# Side-chain swaps in a minibinder against ribonuclease HI

The target was ribonuclease HI from Bacilli.

Target sequence: MHKGGHVNKTDKAAWAYLIEWQGGRTYGSGGEFGATNNKMELLGLINALEKLLELKFNDKHLLFVLDSQYVLNGINKHWIEGWKKRGWKRANGPLINASEWKKLDSLLGHFSDSTFSWTKGHADNEGNVFVDHELNRYMDKMK

Starting binder: QELSYRELIREYGVVVPVNGDQFLNEAQWALLRRLYALAERIARTSDPAERRRLERAYRALYRVFEREHRELLRGSQREARLAAEDERQ

In silico complex, binder last:
Amino acid sequence: MHKGGHVNKTDKAAWAYLIEWQGGRTYGSGGEFGATNNKMELLGLINALEKLLELKFNDKHLLFVLDSQYVLNGINKHWIEGWKKRGWKRANGPLINASEWKKLDSLLGHFSDSTFSWTKGHADNEGNVFVDHELNRYMDKMK
Amino acid sequence: QELSYRELIREYGVVVPVNGDQFLNEAQWALLRRLYALAERIARTSDPAERRRLERAYRALYRVFEREHRELLRGSQREARLAAEDERQ
């Protein structure tokens, strides 16, 4: 059991996304040892955006649904704009996950009609239930 | 504003759920698997009394899981706090 809010090098972490439309769906997942859930939330969105570009869905009307105030605040409260002006730093020190935030900003520039919404429930949103199950399935397999 | 998941797909065209999470010890893994099993049972249960019983079980188990998971997430809470400081003004 961990102490002090610190992630050990052997600790598993994972992300997942689901892309679903009337004609079908696709999903992805991945993982990393020694990473926080915040980094995984960023990587999940990054990988979803990369897949959407591969599918050529970047100009469609998209609804992203996350259970991450960390990621949603960066986007919806426009904190990214301030970090970008400072060269990907906070006013008073380094920006944690700066390279992931920079990558996310670059990807978002290719999308023309995206909405980012928050969800607080698992049982009421079958899509987010799916991604929670998938990321945990992925972690269960990590060696 | 209160659209079902299927209605959201129809409204937006494409819906993209995303999540990420970090390591759980073996006890927390067991709790999480039980939560997902309960969620699946709730989704397929139509009897109102049984559904309510399962939902109560889900909420109780979720509180235990959340309490223990919060201790593991303190580092991420610090990361989020530091990110927010620049925007407080």

All structures and effects on binding described here came from computer modelling, with nothing measured in the laboratory.

## The binder's strand and flanking helices

The first variant, p.Asn19Tyr + p.Leu82Tyr + p.Ala83Leu, was predicted to bind about as well as the starting design. On the binder's strand, Tyr19 gave up a hydrogen bond to target Asp132 and extended its packing to His122 and Val131. In the third helix, Leu83 reached more of the target's aromatic side chains, while Tyr82 lost most of its contact with target Arg90. Gains and losses may have cancelled, and the starting design remained the running best.

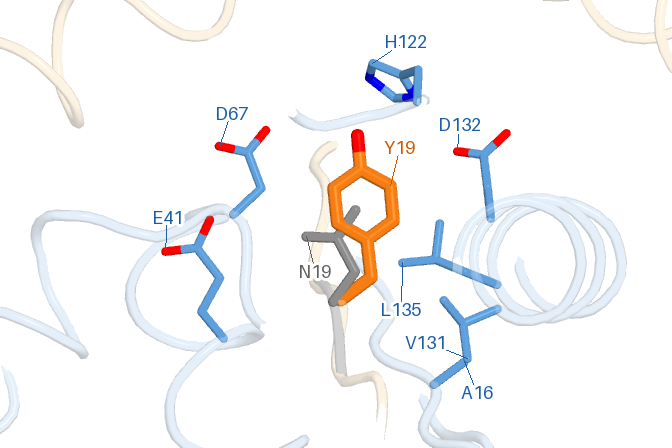
The p.Asn19Tyr swap near target His122, Val131, Asp132 and Leu135, with the old side chain gray, the new one orange and the target blue. Only one of the repeated predictions is pictured each time, with dashes for its possible hydrogen bonds; some don't hold up in repeat predictions, and the text doesn't count them.

With p.Tyr5Trp + p.Leu8Met + p.Val16Ile, predicted binding hardly moved. Binder Trp5 kept the hydrogen bond to target Glu20, and Ile16 added target Leu62 to its hydrophobic neighbours. Met8, however, only grazed target Leu63, against which the leucine had packed. The swaps were dropped.

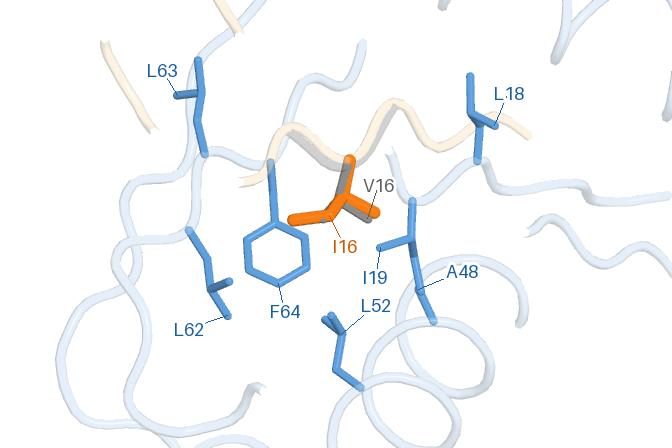
The p.Val16Ile swap among target Ile19, Leu52, Leu62 and Phe64.

The pair p.Ser76Ala + p.Ala80Glu had no clear predicted effect and was set aside. Binder position 76 lost its hydrogen bonds to target Asn37 and Asn38, while Glu80 formed one to target Asn73, possibly in compensation.

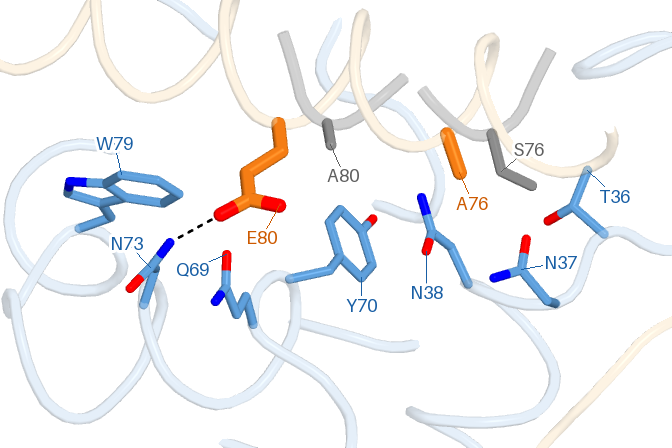
The p.Ser76Ala + p.Ala80Glu swaps with target Asn37, Asn38, Gln69, Tyr70 and Asn73.

Predicted stability was likewise unchanged by p.Glu11Asp + p.Arg33Met, which was not kept. Either acid at binder position 11 lay only marginally against target His61. Met33, in the second helix, lost the salt bridge to target Asp140, suggesting that this ion pair contributed little here.

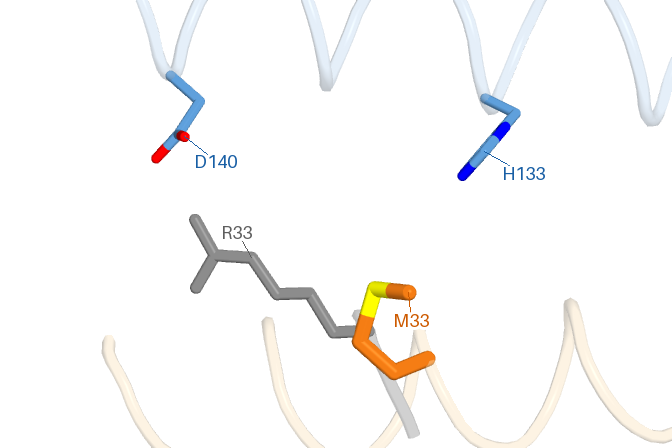
The p.Arg33Met swap with target His133 and Asp140.

Variant p.Val18Met + p.Ala80Ile was predicted to neither improve nor impair binding. Binder Met18 added target Tyr17 and Glu41 to the valine's contacts with Gly44, Leu45 and Leu66, and Ile80 reached target Gln69 as well as Tyr70. The extra bulk was accommodated without evident benefit, so the running best stood.

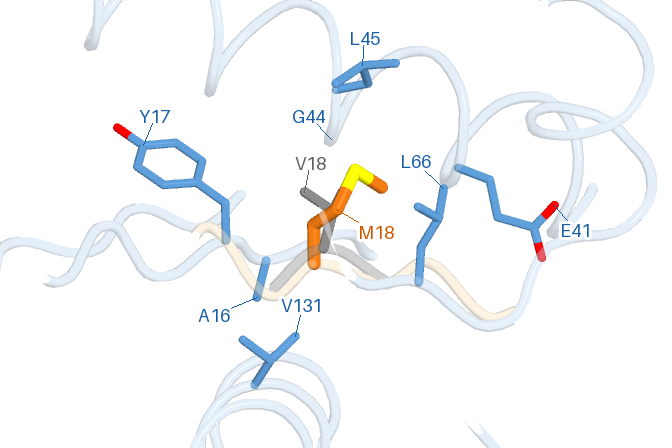
The p.Val18Met swap among target Tyr17, Glu41, Gly44, Leu45 and Leu66.

For p.Asn19Gln + p.Glu71Tyr, the modelled complex was about as stable as before. Binder Gln19 kept its backbone pairing with target Ala16 but exchanged the Asp132 hydrogen bond for packing against Asp67 and Val131. Tyr71 touched target Gly4, where the glutamate had made no lasting contact. Neither swap was retained.

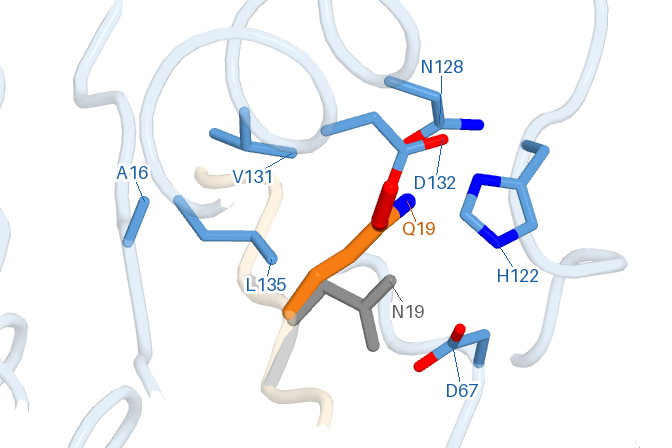
The p.Asn19Gln swap with target Ala16, Asp67, Val131 and Asp132.

## The binder's third helix

The combination p.Trp29Arg + p.Glu71Asp + p.Ala80Phe was predicted to improve binding and became the running best. Binder Phe80 packed against target Gln69, Tyr70 and Trp79, whereas alanine had reached only Tyr70, and binder Glu87 gained a salt bridge to target Lys77. Arg29 lost most of the tryptophan's packing on target Asn136, Met139 and Asp140, and position 71 remained off the interface. The aromatic ring was a plausible source of the gain, since neither glutamate nor isoleucine at 80 had reached Trp79, but it was not tested alone.

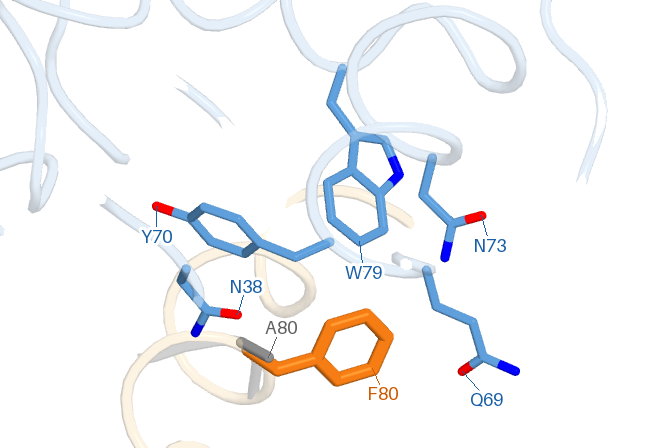
The p.Ala80Phe swap beside target Gln69, Tyr70 and Trp79.

On this background, p.Arg74Leu left predicted binding essentially unaltered. The binder's leucine met target Gly5, where arginine had no stable partner, but so small a surface apparently offered little. The arginine stayed.

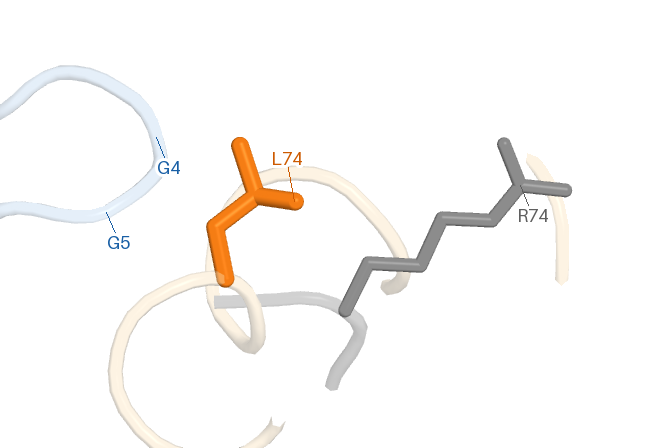
The p.Arg74Leu swap near target Gly4 and Gly5.

Variant p.Val15Leu + p.Asp86Ile was predicted to destabilize the complex and was discarded. Binder Leu15 preserved the backbone pairing with target Glu20 and added contact with Leu63. Ile86 packed on target Trp83, Arg90 and Leu95 but could not reproduce the aspartate's salt bridge to Arg86 or its hydrogen bond to the Ala91 backbone. Binder Glu87 also lost its salt bridge. Removing an acid from this basic patch was the likelier cause.

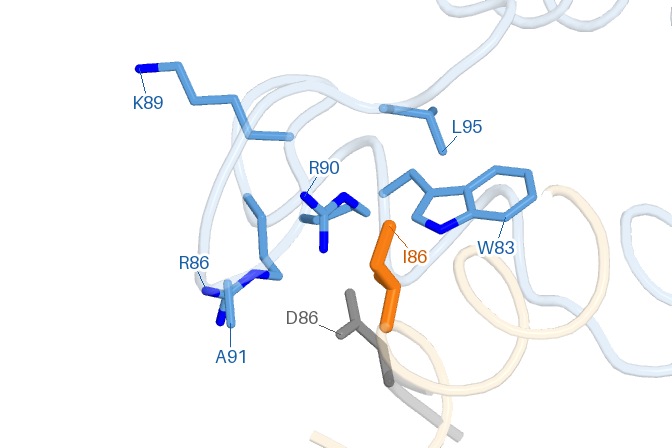
The p.Asp86Ile swap among target Trp83, Arg86, Arg90, Ala91 and Leu95.

## The strand, its adjoining loop and the first helix

The binder carrying p.Tyr5Trp + p.Asp21Arg was predicted to bind better, and both swaps entered the running best. Its Arg21 kept the backbone pairing with target Ala14 and formed a salt bridge to Asp132, putting an opposite charge where a like one had been. Trp5 retained the hydrogen bond to target Glu20 with somewhat less packing, while binder Arg29 settled against target Asn136 and Met139. Because Trp5 had appeared earlier in a neutral variant, the charge reversal seemed the more probable contributor.

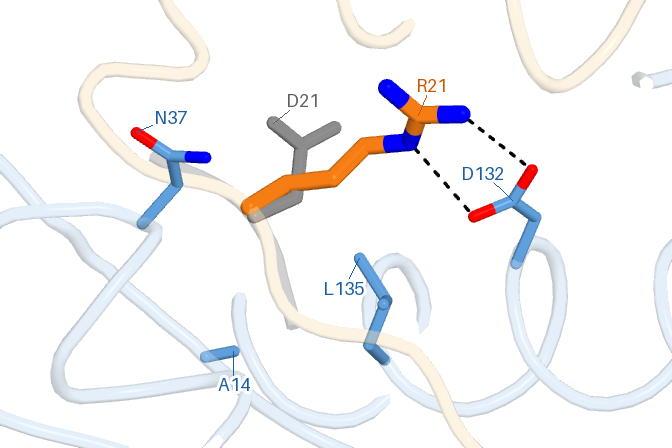
The p.Asp21Arg swap with target Ala14, Asp132 and Leu135.

Shortening two side chains through p.Ile9Val + p.Gln22Asn made no appreciable difference to predicted binding. Binder Val9 still packed on target Glu20 and Trp21, and Asn22 moved its hydrogen bond from the backbone of target Asn37 to that of Ala35. These near-equivalent swaps were not carried forward.

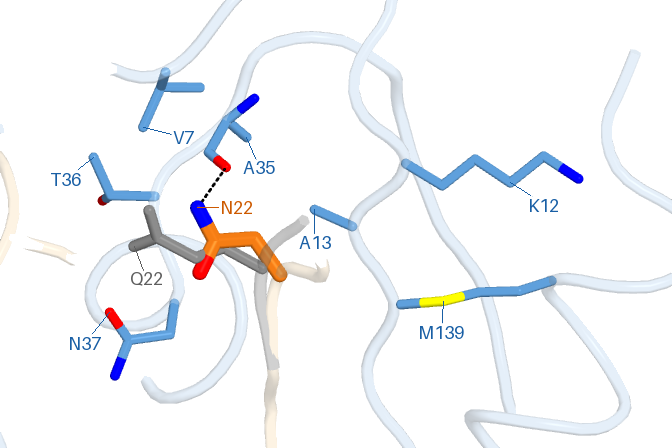
The p.Gln22Asn swap with target Ala13, Ala35, Thr36 and Asn37.

The single swap p.Leu24Arg was predicted to stabilize the complex and joined the running best. In the loop after the binder's strand, leucine had made no persistent contact. Arginine formed a salt bridge with target Asp11 and a hydrogen bond to the His6 backbone, and binder Glu26 paired with target Lys12. A long, positive side chain thus appeared to recruit a polar patch that leucine could not use.

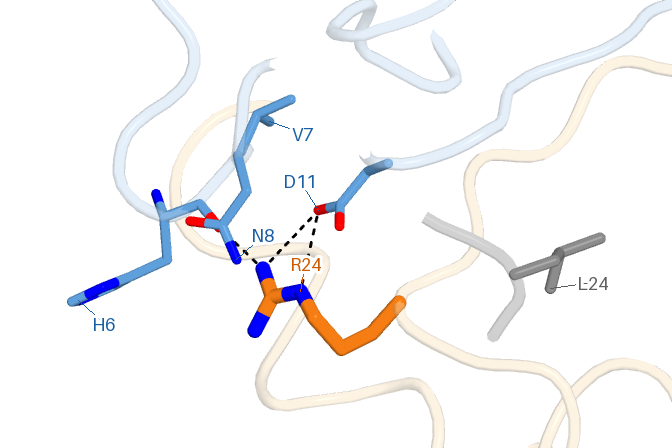
The p.Leu24Arg swap with target His6 and Asp11, the old binder laid onto the new pose.

## The second helix and neighbouring contacts

Binding was predicted to be impaired by p.Arg29Gln + p.Tyr58Met, so the running best was unchanged. Binder Arg29 had by now acquired a salt bridge to target Asp140. Glutamine reduced this to a hydrogen bond, although it also removed a like charge near target Lys12. Met58, in the third helix, lost most of the tyrosine's packing on target His122 and Ala123, and binder Glu26 lost its salt bridge. Either swap could have been responsible.

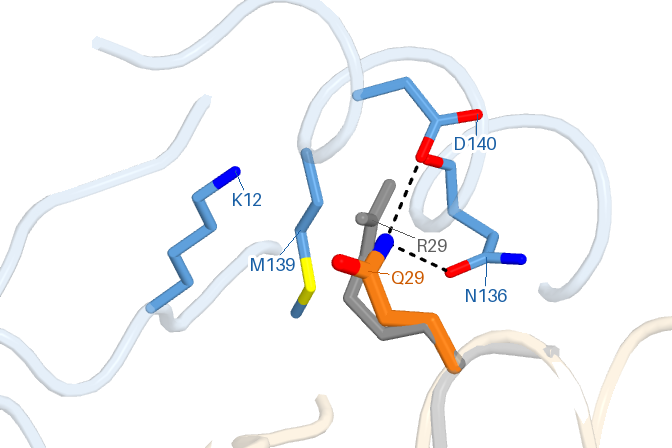
The p.Arg29Gln swap with target Lys12, Asn136, Met139 and Asp140.

Variant p.Trp5His + p.Phe23Trp + p.Ala39Leu was predicted to bind worse and was not adopted. Binder His5 still hydrogen-bonded to target Glu20 but no longer packed on it or on Gly127. Trp23 reproduced the phenylalanine's contacts, while Leu39 lost the alanine's contact with target Val129, and the Glu26 salt bridge disappeared again. Poorer fit at 5 or 39 may have accounted for the decline.

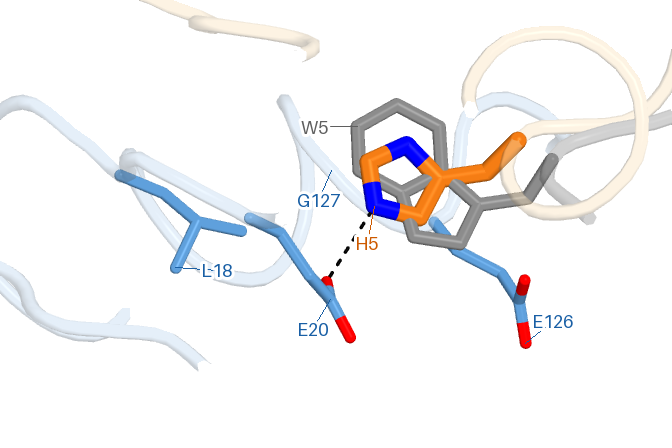
The p.Trp5His swap with target Glu20, Glu126 and Gly127.

Introduced alone, p.Tyr36Lys was predicted to impair binding. The binder's tyrosine had packed against target Val129 and His133. Lysine traded that for a salt bridge to target Asp132, already the partner of binder Arg21, and Glu26 again parted from target Lys12. The ring's packing was apparently worth more than a second charge at this acid, and Tyr36 was retained.

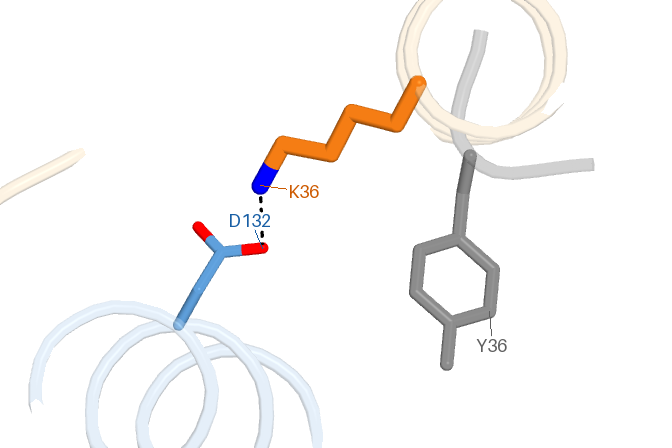
The p.Tyr36Lys swap with target Asp132, the old binder laid onto the new pose.

For p.Tyr12Phe + p.Tyr62Lys + p.Leu73Arg, the prediction was a less stable complex, and the swaps were dropped. Binder Phe12 preserved the packing on target His61 and Leu63. In the third helix, Lys62 lost contact with target Gly121, and Arg73 only brushed Asn37, against which leucine had rested. The two charged replacements were therefore the more likely liabilities.

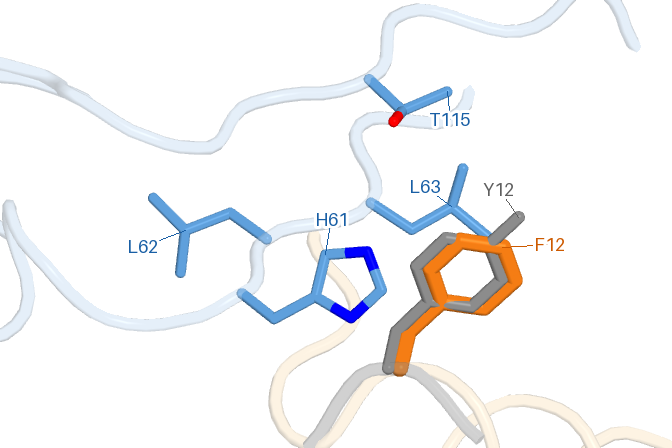
The p.Tyr12Phe swap with target His61 and Leu63.

## The complete interface

The best design overall carried p.Tyr5Trp + p.Asp21Arg + p.Leu24Arg + p.Trp29Arg + p.Glu71Asp + p.Ala80Phe. It was predicted to bind far better than the starting design, with a confidently modelled interface.

Final binder: QELSWRELIREYGVVVPVNGRQFRNEAQRALLRRLYALAERIARTSDPAERRRLERAYRALYRVFEREHRDLLRGSQREFRLAAEDERQ

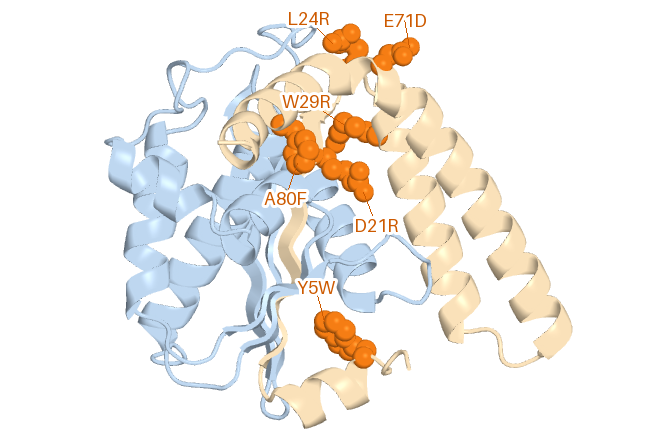
The whole final complex, with the target pale blue, the binder pale orange and the side chains that differ from the start as orange spheres.

The predictions favored a binder whose strand, residues 14 to 23, paired backbone to backbone with the target and presented hydrophobic side chains at 14, 16 and 18. Enlarging those at 16 or 18 brought no evident gain. Around this core, they favored arginine at binder positions 21, 24 and 29, facing target Asp132, Asp11 and Asp140, and an acid at 86, facing target Arg86. Aromatic rings suited binder position 80, against target Tyr70 and Trp79, and position 36, against target Val129 and His133. The preferred design also kept large rings at 5 and 58.

Only the benefit of Arg24 and the cost of Lys36 were isolated by single swaps, so the other preferences remained inferences. On that basis, the predictions argued against replacing packed binder residues at 36, 62 or 73 with positive charges, placing bulk at 39, or trading the salt bridges at 29 and 86 for neutral contacts.